A proline at the start of a helix was the landmark of this site on an N-acetyltransferase from Naasia. It lay between a stretch of β-sheet and a hydrophobic patch near the C-terminus. The binder was a 121-residue nanobody. All structures and binding effects described here were computed, not measured.

Target sequence: MTDTTAHDTTAHDSTSNAAAGVPADSTVRFDADTNRYIIELGGAYAGFSQVVLRNDQVVFIHTVIDEKFEGHGLGSRLIKAALEDVRDKGKRIVAVCPFVTAYLTKHPEWASLRDRPTSELLSSLVG

Starting nanobody: QVQLVESGGRLVQTGGSLRLSCAASGDTKGIFIMGWFRQAPGKEREFVAAIYLRYDLTYYADSVAGRFTISRDNAKNTVALQMNSLKPEDTAIYYCAALSATPRGGIKTYWGQGTQVTVSS

The predicted pose of the binder on its target:
């Protein structure tokens, strides 16, 4: 059942963020068909962060940057843009994925939007 | 296709310990979480424990926290569940599960056939 509010979400990309170590031609978008935030570099698919949408929460469960694109700061760029989109939509953040967990630890400004993963939530990921 | 094979279920006394194992085979490249669920007679299947394979990050149901430990086994694509201080309420069929990222951008869940754990008074 594909009940998404989703149309593709335009990536939230600041030029200043690109200048801070992320290539200027990187873009992040939300793909509602797959529930992924996708990062592209020069138009090439470079990685994703998989989410599950539930209630008022966006649950980050798996993040992958293709090895050909490693070393360009794309993982941090992807997560920053994804969290900004979550905030802009008035949603809360749950980090199951270790990459997102590590990002949130280094970026305490997100703490007010963060919920801990619960047993109920973890049980629902397989259902 | 991924196949999951559990082992180690048996009868034990209250207060005892038991170690379950689950081995994944087949197209396992996309698996990023493995875990354990259990189902007692007449009840719905419930979450027990999970491990994020790349980073060994673990999660536990409240009912087993502090008594059970999920870990990677010595063999690749194998996880173990160490169960200590067992109670009759832990009696169930224990199922191994794996979450895999699919090529089309979704998540696929794979299940084992289950292994019976019985905890006697």
């Amino acid at each position: 059942m594909t009940d998404t509010t989703a149309h593709d979400t335009t990536a939230h990309d600041s030029t200043s963020n690109a200048a801070a170590g992320v290539p200027a031609d990187s873009t992040v978008r939300f793909d509602a068909d797959t529930n992924r935030y996708i990062i592209e570099l020069g138009g090439a698919y470079a990685g994703f962060s998989q989410v599950v949408l539930r209630n008022d929460q966006v649950v980050f469960i798996h993040t992958v940057i293709d090895e050909k694109f490693e070393g360009h700061g794309l993982g941090s760029r992807l997560i920053k843009a994804a969290l900004e989109d979550v905030r802009d939509k008035g949603k809360r953040i749950v980090a199951v994925c270790p990459f997102v967990t590590a990002y949130l630890t280094k970026h305490p400004e997100w703490a007010s939007l963060r919920d801990r993963p619960t047993s109920e939530l973890l049980s629902s990921l397989v259902g | 296709q991924v196949q999951l094979v559990e082992s180690g279920g048996r009868l034990v006394q209250t207060g005892g310990s038991l170690r379950l194992s689950c081995a994944a085979s087949g197209d396992t490249k996309g698996i990023f979480i493995m875990g354990w669920f259990r189902q007692a007679p007449g009840k719905e299947r419930e979450f027990v424990a999970a491990i994020y394979l790349r980073y060994d990050l673990t999660y536990y149901a409240d009912s087993v926290a502090g008594r059970f430990t999920i870990s990677r086994d010595n063999a690749k694509n194998t996880v173990a569940l160490q169960m200590n201080s067992l109670k009759p309420e832990d009696t169930a069929i224990y199922y191994c599960a794996a979450l895999s990222a699919t090529p089309r951008g979704g998540i696929k869940t794979y299940w084992g056939q289950g292994t019976q754990v019985t905890v006697s008074s």

Numbering runs sequentially along each chain, not by an antibody scheme. The nanobody's CDR2 gathered around that proline, the target's Pro98, while CDR1 and CDR3 reached the sheet and framework aromatics covered the target's Leu122, Ser123 and Val126. Each mutant of the nanobody was compared with the parent sequence, the best design up to that point.

Y52V with G105Q was expected to lower affinity sharply. Tyr52 in CDR2 had hydrogen-bonded to the target's His62 and Ile61 backbone and lain against Cys97 and Pro98, whereas Gly105 in CDR3 only grazed the target. No reliable pose emerged. Losing the ring was a plausible cause, but the two mutations could not be separated.

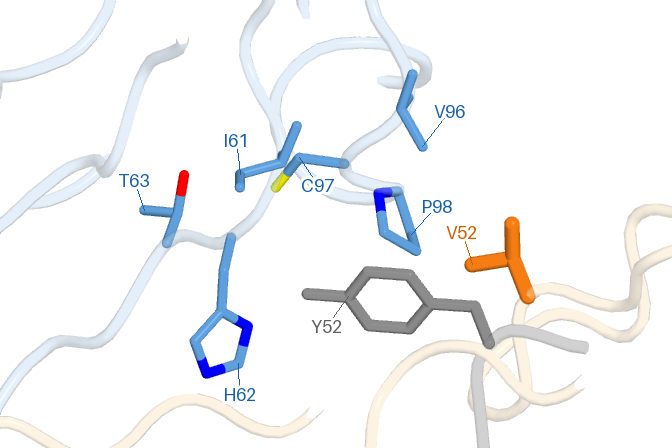
Y52V beside the target's Ile61, His62 and Pro98, with the old side chain gray, the new one orange and target residues blue. Only one of the repeated predictions is pictured each time, with dashes for its possible hydrogen bonds; the text follows the consensus of the predictions, so the two can differ.

Introducing Y52W and Y55F into CDR2 decreased predicted affinity. Phe55 still rested on the target's Pro98. Trp52 met the target's Val96 and Pro98 but made neither of the tyrosine's hydrogen bonds, and the binder's Tyr59 lost its bond to the Val96 backbone. The larger ring may have displaced the loop, though neither mutation was tested alone.

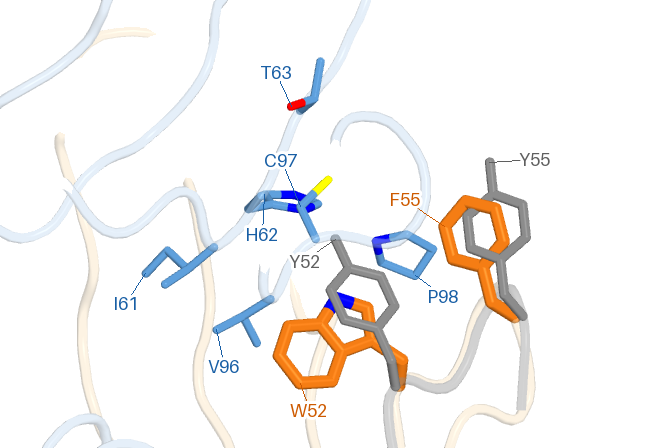
Y52W and Y55F near the target's His62, Val96 and Pro98.

Next came Y59P with I107E. The pair badly hurt predicted binding and left no dependable pose. Tyr59 in CDR2 had bonded to the target's Val96 backbone and contacted Pro117 and Leu122, while Ile107 in CDR3 had covered Gln50 and Ile61. Removing two largely nonpolar contacts and adding a charge was probably too much to absorb.

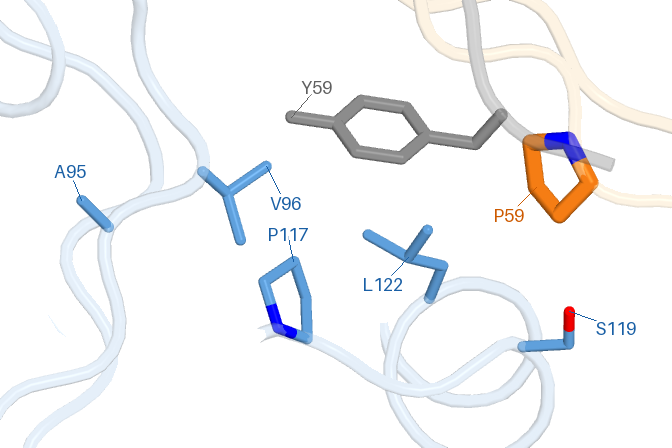
Y59P near the target's Val96, Pro117 and Leu122.

Y52F had essentially no effect on modelled binding. Without the hydroxyl, both hydrogen bonds disappeared, but the ring fitted against the target's Ile61, Val96, Cys97 and Pro98. This suggested that a six-membered aromatic ring mattered more here than its polar tip. The parent sequence kept Tyr52.

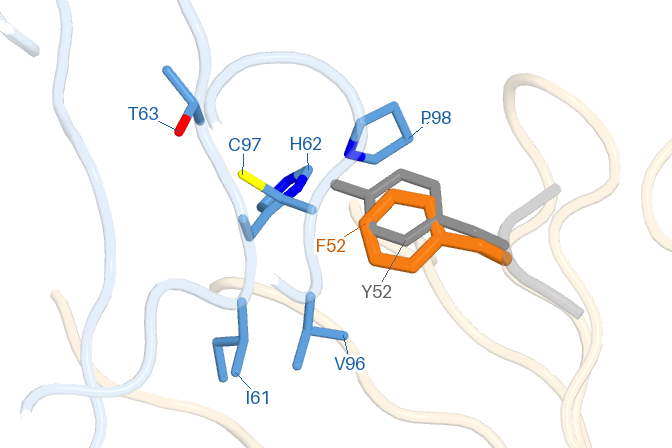
Y52F among the target's Ile61, Val96, Cys97 and Pro98.

T109W in CDR3 was expected to leave affinity about intact. Tryptophan kept the threonine's contact with the target's Val126 and added packing and a hydrogen bond to the backbone at Leu125. The backbone of the binder's Phe47 gained a bond to the target's Ser123, but the binder's Leu99 came away from Val126. The changes may have cancelled out, and the mutation was not kept.

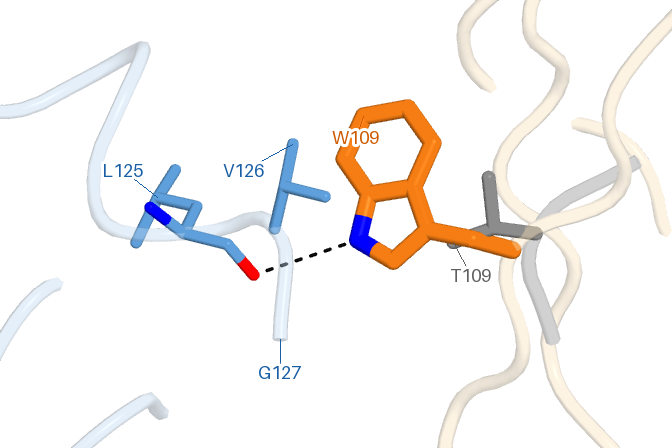
T109W beside the target's Leu125 and Val126.

Introducing I107L increased predicted affinity. Leucine lay on the same target residues, Gln50 and Ile61, but elsewhere in CDR3, Ala101 now met the target's Phe48, and Pro103 reached Tyr45 and bonded through its backbone to Arg36. Moving the side-chain branch outward may have let the loop settle onto the sheet, outweighing the contacts that the binder's Tyr59 lost with the target's Val96 and Pro117. This mutant became the parent sequence.

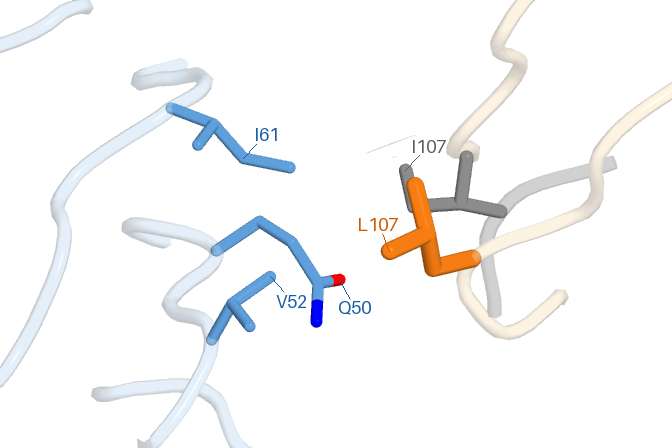
I107L against the target's Gln50 and Ile61.

The next mutant combined G105M and L107S in CDR3. It hurt predicted binding. Met105 merely preserved the glycine's backbone hydrogen bond to the target's Arg36, while Ser107 kept Gln50 but no longer reached Ile61. The lost hydrophobic contact was the likelier cause, although methionine could have contributed.

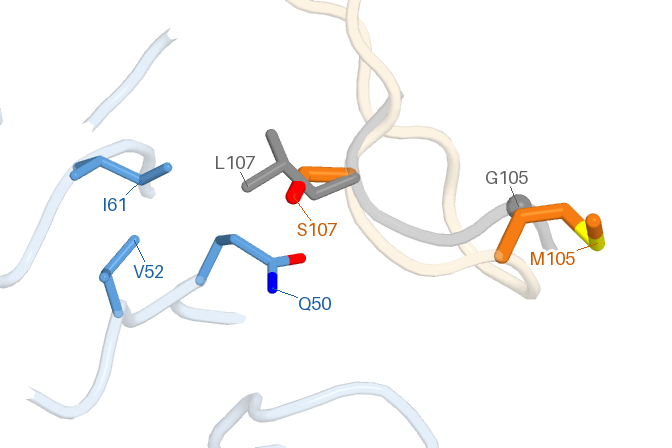
L107S and G105M, shown with the target's Gln50, Val52 and Ile61.

P103I improved modelled binding. The CDR3 proline had lain on the target's Tyr45 and Phe48, with backbone hydrogen bonds to Arg36 and Tyr45. Isoleucine gave up those bonds, kept both aromatic contacts and extended to the target's Asp66. Fuller nonpolar coverage apparently outweighed the bonds, and Ile103 was carried forward.

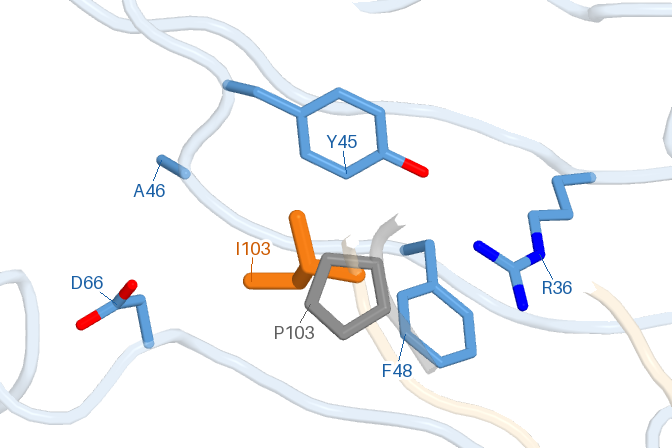
P103I beside the target's Tyr45, Phe48 and Asp66.

T102S was expected to leave affinity roughly as it was. This CDR3 position bonded to the target's Arg36 through its backbone, which serine did equally well, so the threonine's methyl group seemed dispensable. The parent sequence stayed the same.

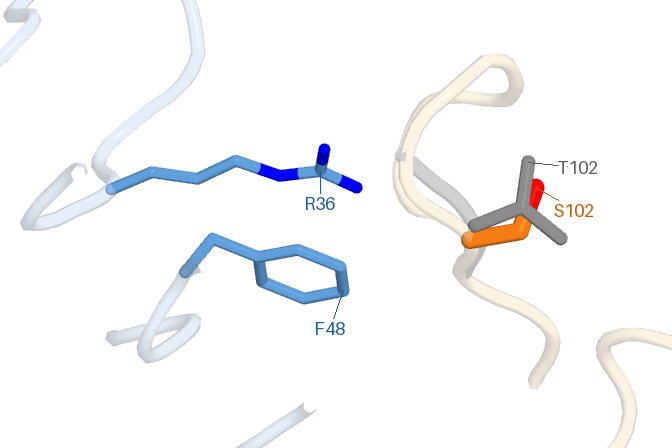
T102S near the target's Arg36 and Phe48.

Introducing L57M and G106P together increased predicted affinity. In CDR2, Leu57 had only brushed the target's Pro98, and the longer, flexible methionine settled against it. Pro106, like the glycine, scarcely met the target's Arg36, but may have stiffened CDR3. The backbone of the binder's Phe47 gained a bond to the target's Ser123, while the binder's Tyr52 lost its bond to Ile61. Both mutations entered the parent sequence, their separate contributions unknown.

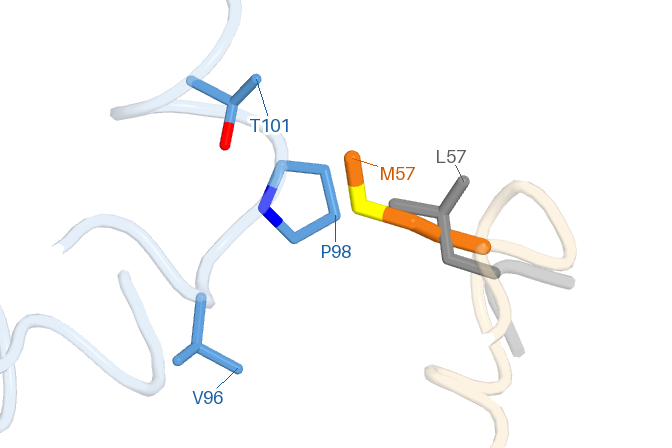
L57M near the target's Pro98 and Thr101.

F32W, in CDR1, came next. It hurt predicted binding. Tryptophan retained the phenylalanine's contacts with the target's Ile61 and His62 and even hydrogen-bonded to the Ile61 backbone. However, the binder's Ala101 lost touch with the target's Phe48, suggesting that the bulkier ring nudged CDR3 aside.

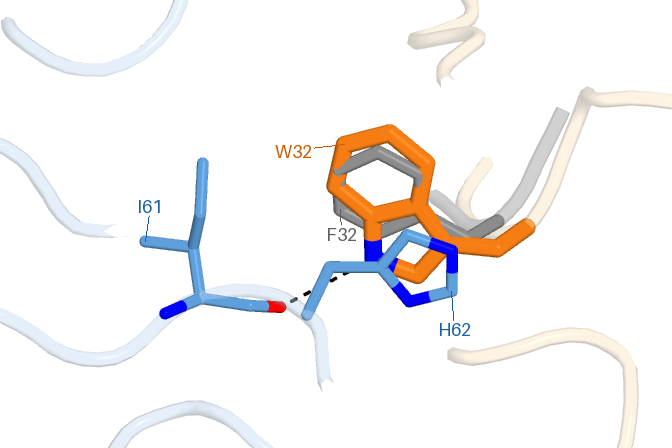
F32W against the target's Ile61 and His62.

A101V weakened modelled binding. The CDR3 alanine had touched only the target's Phe48, and valine added Gln50 and His62. The binder's Tyr52 regained its bond to the target's Ile61, while the binder's Phe47 lost its bond to Ser123. These contacts did not clearly explain the decline, though the space may have been too tight for a branched side chain.

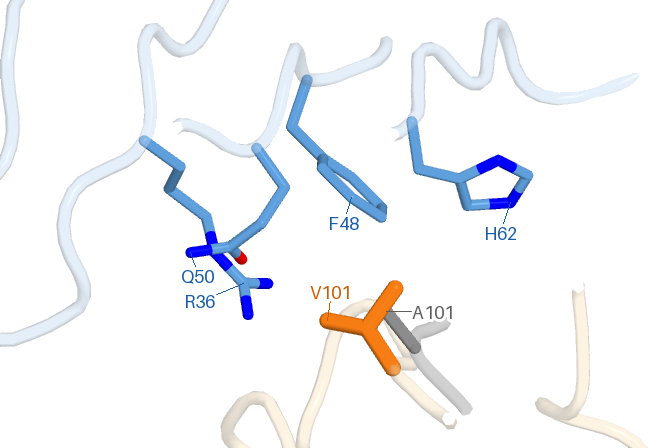
A101V among the target's Phe48, Gln50 and His62.

F32N with A101L was expected to lower affinity steeply. Asn32 kept the target's His62 but lost Ile61, and Leu101 left Phe48 for Gln50 and His62. The binder's Leu107 came off the target's Gln50, and the binder's Tyr52 traded its bond to His62 for one to Ile61. Despite a few new contacts, a missing ring and a crowded CDR3 may both have been costly.

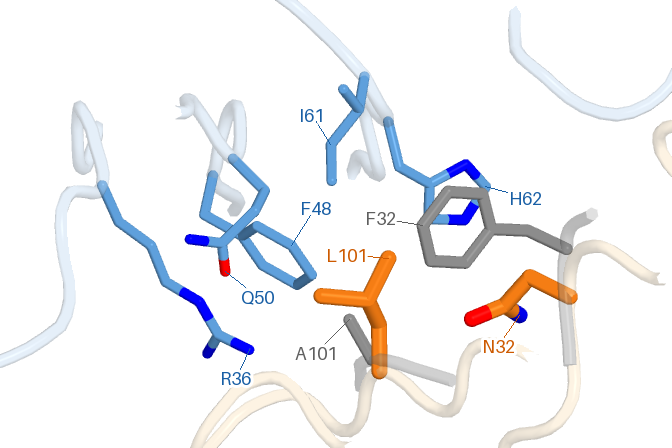
A101L and F32N near the target's Phe48, Gln50, Ile61 and His62.

Introducing I103D greatly decreased predicted affinity. Aspartate restored backbone bonds to the target's Arg36 and Tyr45, but gave up the isoleucine's packing on Tyr45 and Phe48 and brought a negative charge close to Asp66. The binder's Arg104 picked up the target's Tyr45, while the binder's Ala101 lost Phe48. Repulsion and lost nonpolar contact probably acted together.

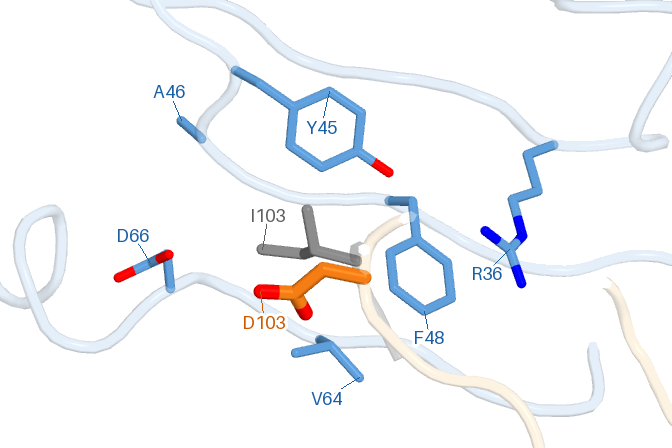
I103D near the target's Tyr45, Phe48 and Asp66.

Another mutant paired I33Y with G105E. It helped predicted binding. In CDR1, Ile33 had skimmed the target's Ile61 and Val96, and tyrosine just as lightly touched Leu122 and Val126. Glu105 kept the backbone bond to the target's Arg36, with no salt bridge evident. The binder's Tyr52 lost its bond to the target's His62, but bonded to Ile61 and packed against Ile61 and Val96. The benefit may therefore have been indirect, and could not be assigned to either mutation. Both were kept.

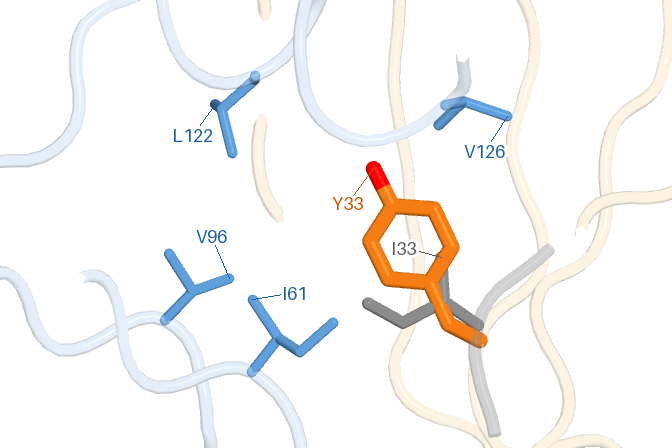
I33Y near the target's Ile61, Val96, Leu122 and Val126.

Y59P on its own weakened modelled binding. Proline lost the tyrosine's hydrogen bond to the target's Val96 and its packing on Val96 and Pro117, and hardly reached Leu122. The binder's Tyr52 also let go of the target's Ile61 and Cys97, so Tyr59 probably helped to hold CDR2 in place.

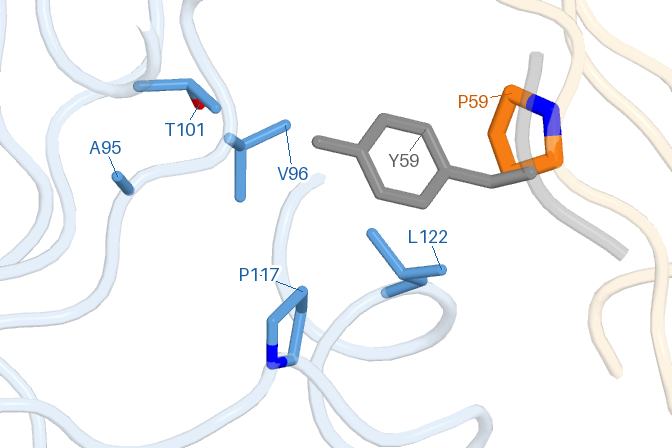
Y59P beside the target's Val96, Pro117 and Leu122.

The best design carried I33Y, L57M, P103I, G105E, G106P and I107L. It was predicted to bind far better than the starting nanobody, with a confidently modelled interface.

Final nanobody: QVQLVESGGRLVQTGGSLRLSCAASGDTKGIFYMGWFRQAPGKEREFVAAIYLRYDMTYYADSVAGRFTISRDNAKNTVALQMNSLKPEDTAIYYCAALSATIREPLKTYWGQGTQVTVSS

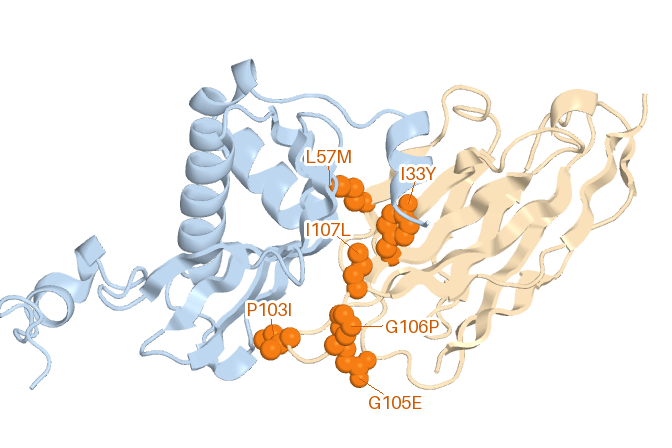
The final complex, with the target pale blue, the binder pale orange and side chains that differ from the start as orange spheres.

For this target, the predictions favored well-fitted nonpolar side chains over extra hydrogen bonds. Around the target's Val96 and Pro98, the binder did best with tyrosine or phenylalanine at 52 and tyrosine at 59, alongside Tyr55 and Met57. On the sheet, the preferred binder residues were Phe32 against the target's Ile61 and His62, a small Ala101 against Phe48, Ile103 over Tyr45 and Phe48, and Leu107 over Gln50 and Ile61. Binder positions 102 and 105 held the target's Arg36 through their backbones. The binder's Phe37, Phe47, Leu99, Thr109 and Trp111 covered the target's C-terminal patch, where extra bulk at 109 brought no predicted gain.

The predictions argued against a negative charge at binder position 103, near the target's Asp66, larger side chains at 32 or 101, and proline at 59. Valine or tryptophan at 52, asparagine at 32 and polar residues at 107 also looked unfavorable, though each was seen only alongside a second mutation.